Interviewer: The target is a VHS domain-containing protein from Gnathostomata.

Target sequence: RAAAEGRQPASQADKATSPLNKETDWDNIKAFCDKLDNESDGPQLATRLLAHKIQSPQEWEAMQALLVLETCMKNCGNKFHGEVGKFRFLNELIKVVSQRCWR

Starting minibinder: NRKLSKKEVKPIIKFLQLLAYIMDLILEYDKNLTKKEIELSIKFNEELLKVVEEALEKIAKDPELQKFKPKFEEIKKFAEHTKKKFEEKLKKA

Modelled complex:
Amino acid sequence: RAAAEGRQPASQADKATSPLNKETDWDNIKAFCDKLDNESDGPQLATRLLAHKIQSPQEWEAMQALLVLETCMKNCGNKFHGEVGKFRFLNELIKVVSQRCWR
Amino acid sequence: NRKLSKKEVKPIIKFLQLLAYIMDLILEYDKNLTKKEIELSIKFNEELLKVVEEALEKIAKDPELQKFKPKFEEIKKFAEHTKKKFEEKLKKA
């Protein structure tokens, strides 16, 4: 029970960003947002997972990860907003933007 | 001095649009930003604008990409507006 629940946000992020998706999977995006809001370390785990997926060489996966982040910004509480606004996470995003334009 | 292809430009536009929008959402949702966090957000918008300007320079060199110029300029104006909002918040901080 607890072990299965601890892996649920990563699995939902993987499904939401999969390059096998033909279109945006809003159901899995919503599920990811709900799970991170309900777990005490959810915001920290979510930003780490999203930063990793945003760095994906698969452009579609990185794009979907940004959509997940946007959806979570709209639907999650202040703990997530504070985590996204941290200097370390913002620096990761800036690096991705620069690398995508010049690769 | 790598050239952008048409296949690369549309995803880049979407990527930049979302990053610009996310920065505006941070401003709207986080009422307790510290002065340092506001300064970092301004720096992020400045880096985003640099990337947009570099993209505009690259598409200026390629006639096939000129049709994307309005989208990059739209992103530029949005990010400039968001940066101004952070700058105004910094003055009040």

Designer: Every structure and binding outcome here is a computer prediction, not a measurement.

Interviewer: Is the Leu16→Ile/Leu25→Arg variant predicted to bind less well than the starting binder?

Designer: No, about as well, so the start stays. On the binder's first helix, position 16 loses a marginal contact, while Arg25 lies against target Met73 as leucine did. Binder Tyr21 loses its hydrogen bond to target Lys74.

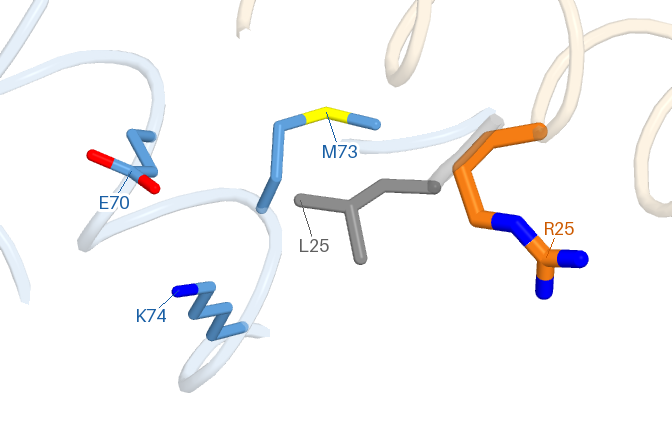
Leu25→Arg beside target Glu70, Met73 and Lys74, with the old side chain gray, the new one orange and target residues blue. The close-ups each come from a single predicted structure, whose polar contacts are dashed; some don't hold up in repeat predictions, and the text doesn't count them.

Interviewer: Tell me what Phe15→Glu does to predicted affinity.

Designer: It raises it greatly, and the mutation is kept. In the first helix, Phe15 touched target Met63, Leu66, Val96 and Arg100. Glutamate forms a salt bridge with that arginine, suggesting that charge pairing suits this spot better than hydrophobic bulk. Binder Ile12 also gains contact with target Trp102.

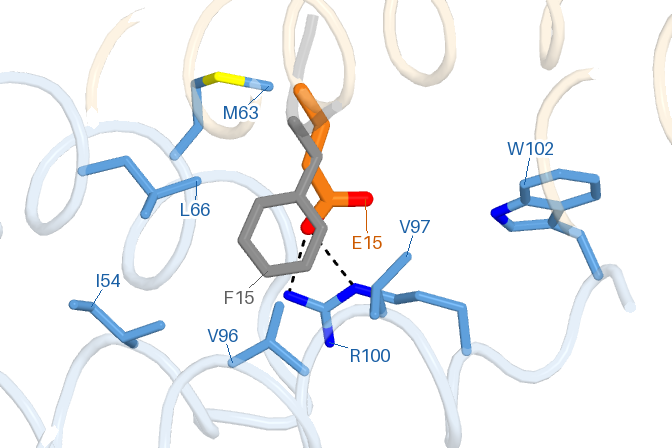
Phe15→Glu with target Met63, Leu66, Val96 and Arg100.

Interviewer: Does Leu40→Phe/Val51→Phe retain less predicted affinity than the best design so far?

Designer: Yes, it retains less. On the second helix, Phe40 keeps leucine's partners, but Phe51 loses target Arg103. Binder Glu37 also loses its hydrogen bond to the target's Phe87 backbone. The rings may be too bulky, though neither can be blamed alone.

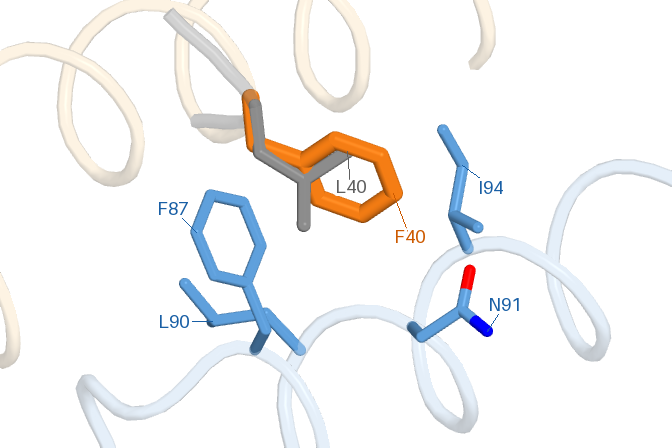
Leu40→Phe with target Phe87, Leu90, Asn91 and Ile94.

Interviewer: Does Ile22→Phe strengthen or weaken the modelled complex?

Designer: It weakens it severely. From the first helix, Ile22 rests against target Leu66, Leu69 and Glu70. The ring keeps Leu69 and reaches target Met73, Val84, Phe89 and Leu93, while binder Ile26 loses Val84. It probably crowds its neighbour.

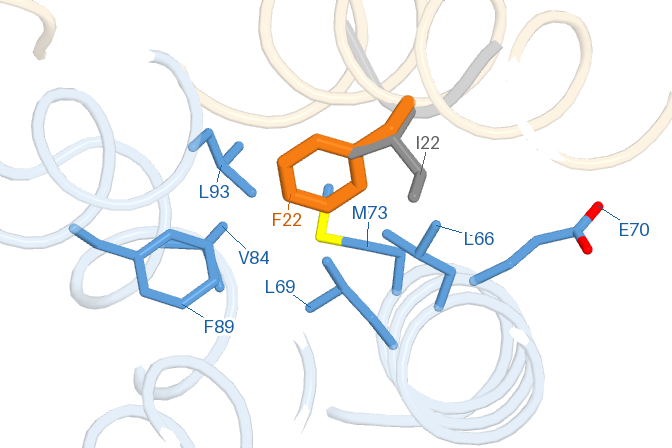
Ile22→Phe with target Leu66, Leu69, Met73 and Val84.

Interviewer: Which direction does predicted affinity move with Glu15→Val/Leu19→Glu?

Designer: Downward. Val15 trades the salt bridge for target Leu66, Leu93 and Val97. One turn along, position 19 leaves target Leu66 for Leu90 and Ile94, and the binder shifts. Either losing the bridge or placing a charge among hydrophobic residues could be responsible.

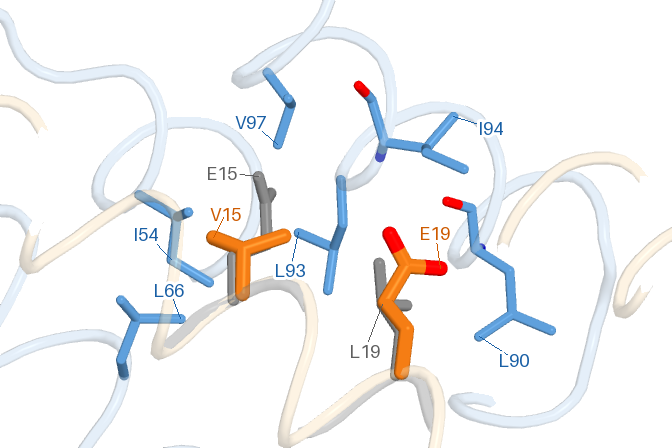
Glu15→Val/Leu19→Glu near target Leu66, Leu90 and Ile94, with the old binder laid onto the new pose.

Interviewer: Does Glu15→Met compromise predicted binding?

Designer: Yes, it does. Methionine spreads across hydrophobic target residues, including Ile54, Leu66 and Val96, and the binder moves. It still touches target Arg100 but cannot pair with its charge, which supports the salt bridge's importance.

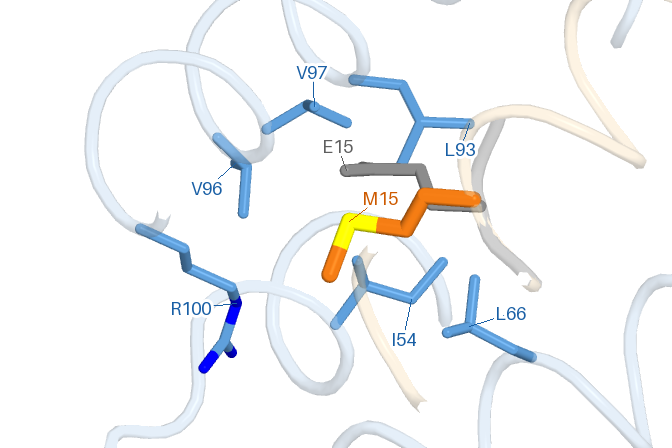
Glu15→Met near target Ile54, Leu66 and Arg100, with the old binder laid onto the new pose.

Interviewer: Is the Ile22→Trp variant expected to bind less well than the best design so far?

Designer: Yes, far less well. Tryptophan abandons isoleucine's partners for target Met73, Phe80, Phe89 and Leu90, and the binder repositions. As with phenylalanine, binder Ile26 loses target Val84, so large rings seem to fit poorly here.

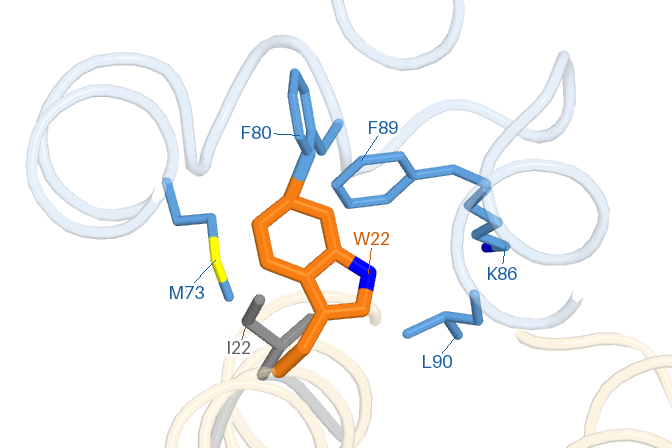
Ile22→Trp near target Met73, Phe80 and Phe89, with the old binder laid onto the new pose.

Interviewer: Tell me what Phe44→Ile does to computed affinity.

Designer: It raises it, so Ile44 joins Glu15 in the best design so far. This second-helix position keeps target Ile94 and exchanges Leu93 for Leu90. Binder Leu19 and Leu48 both gain target Val97, perhaps because the smaller side chain lets the helices settle.

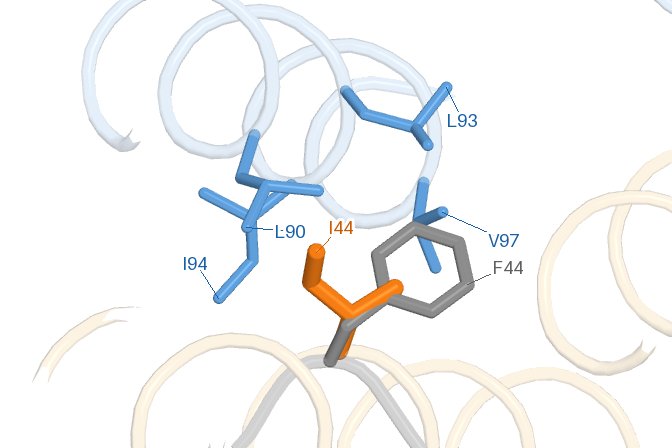
Phe44→Ile with target Leu90, Leu93, Ile94 and Val97.

Interviewer: Does the Glu47→His variant retain less predicted affinity?

Designer: Yes, less. On the second helix, Glu47 makes a hydrogen bond to target Ser98 and a salt bridge to Arg103. Histidine keeps the hydrogen bond but loses the bridge, and binder Glu54 loses its own bridge to that arginine. Lost charge pairing is the likely cost.

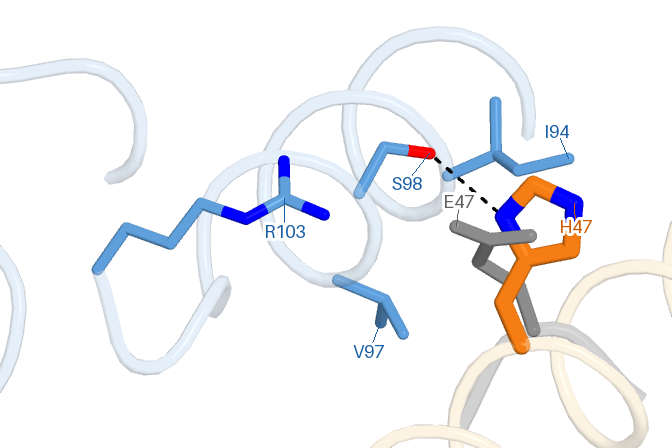
Glu47→His with target Ile94, Val97, Ser98 and Arg103.

Interviewer: Does Ile22→Val/Ile26→Val strengthen or weaken the predicted complex?

Designer: It weakens it greatly. Each first-helix side chain sheds a carbon: Val22 loses target Leu66, and Val26 only grazes target Val84. They appear too short to fill the hydrophobic surface, although this step doesn't separate their effects.

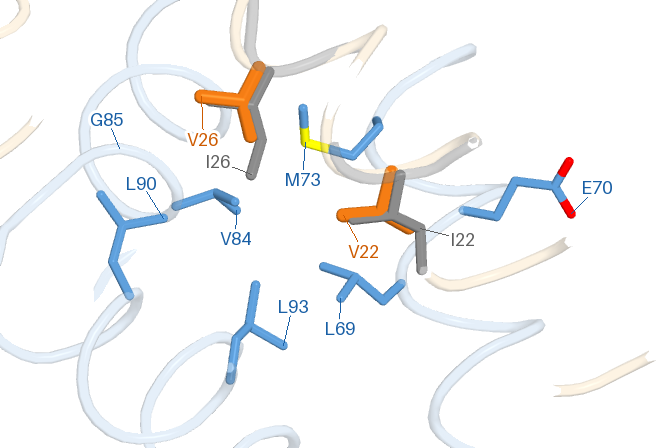
Ile22→Val/Ile26→Val with target Leu69, Glu70, Met73 and Val84.

Interviewer: Which way does modelled affinity move with Leu4→Ile/Glu47→Asp?

Designer: Sharply downward. In a binder loop, position 4 meets target Trp102 either way. Asp47 keeps its charge but loses the bonds to target Ser98 and Arg103. That suggests reach matters, though Ile4 may contribute too.

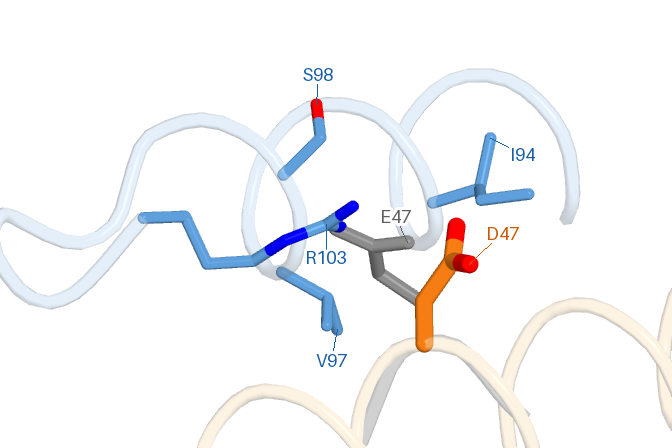
Glu47→Asp with target Ile94, Val97, Ser98 and Arg103.

Interviewer: Does Ile44→Leu compromise predicted binding relative to the best design so far?

Designer: Yes, it compromises it. Leucine keeps target Ile94 but swaps Leu90 for Leu93 and Val97, while binder Glu37 loses target Phe87 and Leu90, including the backbone hydrogen bond. Different branching may alter how the second helix sits.

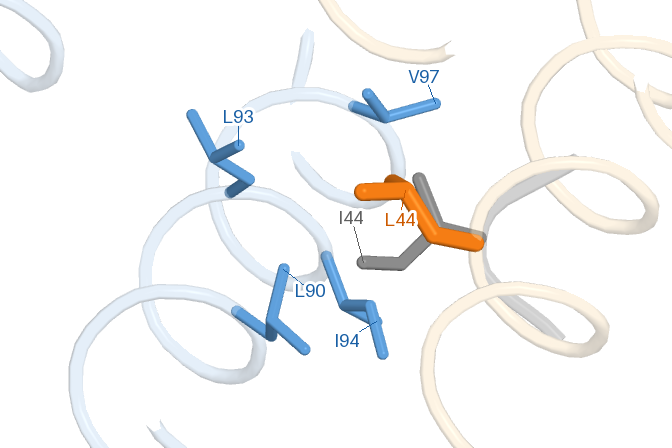
Ile44→Leu with target Leu90, Leu93, Ile94 and Val97.

Interviewer: Is the Tyr29→Val/Glu37→Tyr variant predicted to bind less well?

Designer: Yes, much less well. At the first helix's end, Val29 keeps target His81 but loses Met73. On the second helix, Tyr37 stays against target Lys86 and Phe87 but loses Leu90 and the backbone hydrogen bond. A carboxylate may suit that backbone better, but neither mutation is isolated.

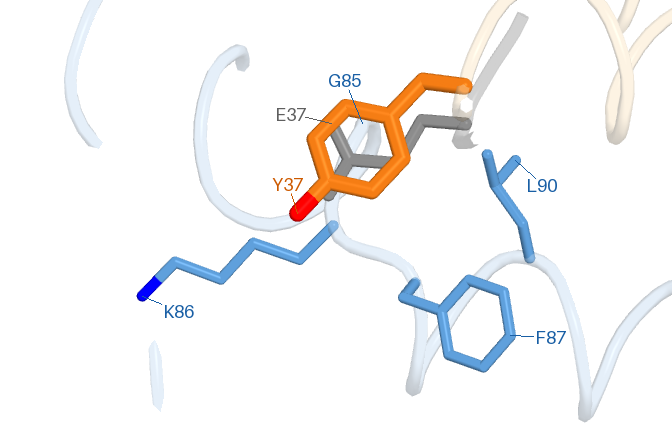
Glu37→Tyr with target Gly85, Lys86, Phe87 and Leu90.

Interviewer: Tell me what Lys36→Glu does to expected affinity.

Designer: It leaves it about unchanged, so Lys36 stays. Either side chain leans from the second helix onto target Phe87, suggesting that the sign of the charge matters little here.

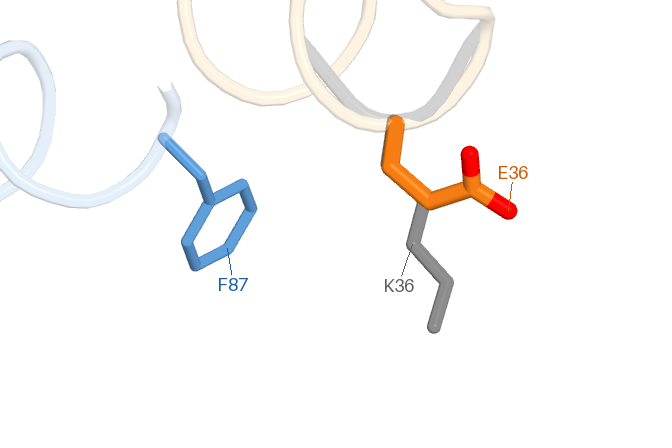
Lys36→Glu beside target Phe87.

Interviewer: Does Glu15→Val/Lys58→Ala retain less computed affinity than the best design so far?

Designer: Yes, far less. Val15 again gives up target Arg100 for hydrophobic partners, and the binder shifts. On the second helix, Ala58 loses lysine's contact with target Arg103. The missing salt bridge fits earlier steps, but alanine's share is unknown.

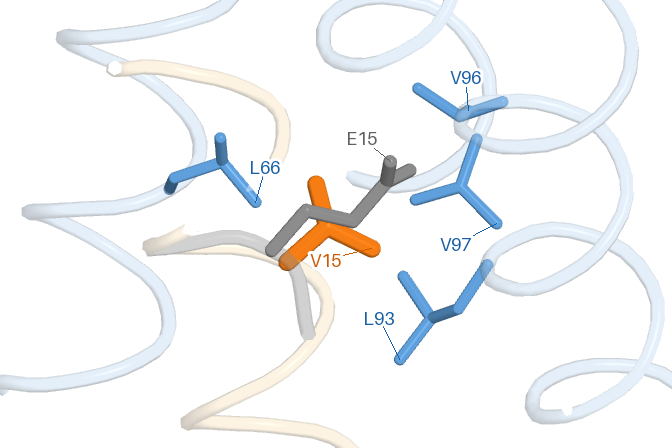
Glu15→Val near target Leu66, Leu93 and Val97, with the old binder laid onto the new pose.

Interviewer: Does Tyr21→Ser/Asp30→Ala strengthen or weaken the modelled complex?

Designer: It strengthens it, and both mutations are kept. On the first helix, Tyr21 lay against target Glu70 and Lys74; serine lets go of the lysine and hydrogen-bonds to Glu70. Loop position 30 only brushes target His81 and Gly85, before and after. The new bond may help, but so may removing aspartate's charge.

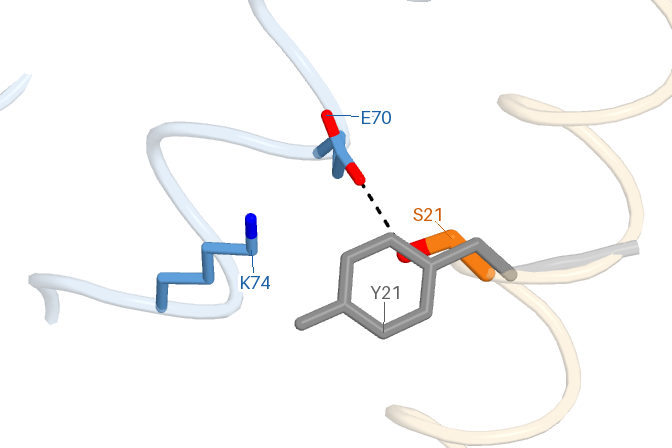
Tyr21→Ser beside target Glu70 and Lys74.

Interviewer: Which design comes out best overall?

Designer: The one carrying Phe15→Glu/Tyr21→Ser/Asp30→Ala/Phe44→Ile. It is predicted to bind far better than the start, with a confidently modelled interface.

Final sequence: NRKLSKKEVKPIIKELQLLASIMDLILEYAKNLTKKEIELSIKINEELLKVVEEALEKIAKDPELQKFKPKFEEIKKFAEHTKKKFEEKLKKA

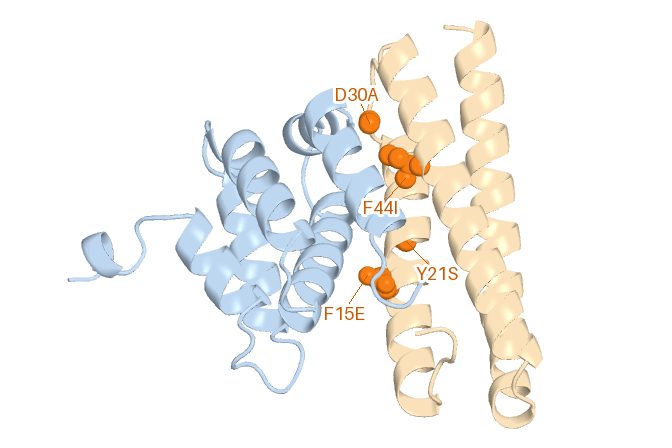
The final complex, with the target pale blue, the binder pale orange and side chains that differ from the start as orange spheres.

Interviewer: What does this target want from a binder?

Designer: The predictions favor a closely fitted aliphatic centre: binder Ile22 against target Leu66 and Leu69, Ile26 against target Val84, and Ile44 against target Leu90 and Ile94. Around it, they favor binder glutamates: at 15 for target Arg100, at 47 for target Arg103, and probably at 37 for the target's Phe87 backbone. Small residues at binder positions 21 and 30, serine and alanine, are favored as a pair.

In the binder, they argue against hydrophobic residues at 15, large rings at 22, shortening 22 and 26 together, phenylalanine or leucine at 44, and phenylalanines at both 40 and 51. Position 47 appears to need both glutamate's charge and its length.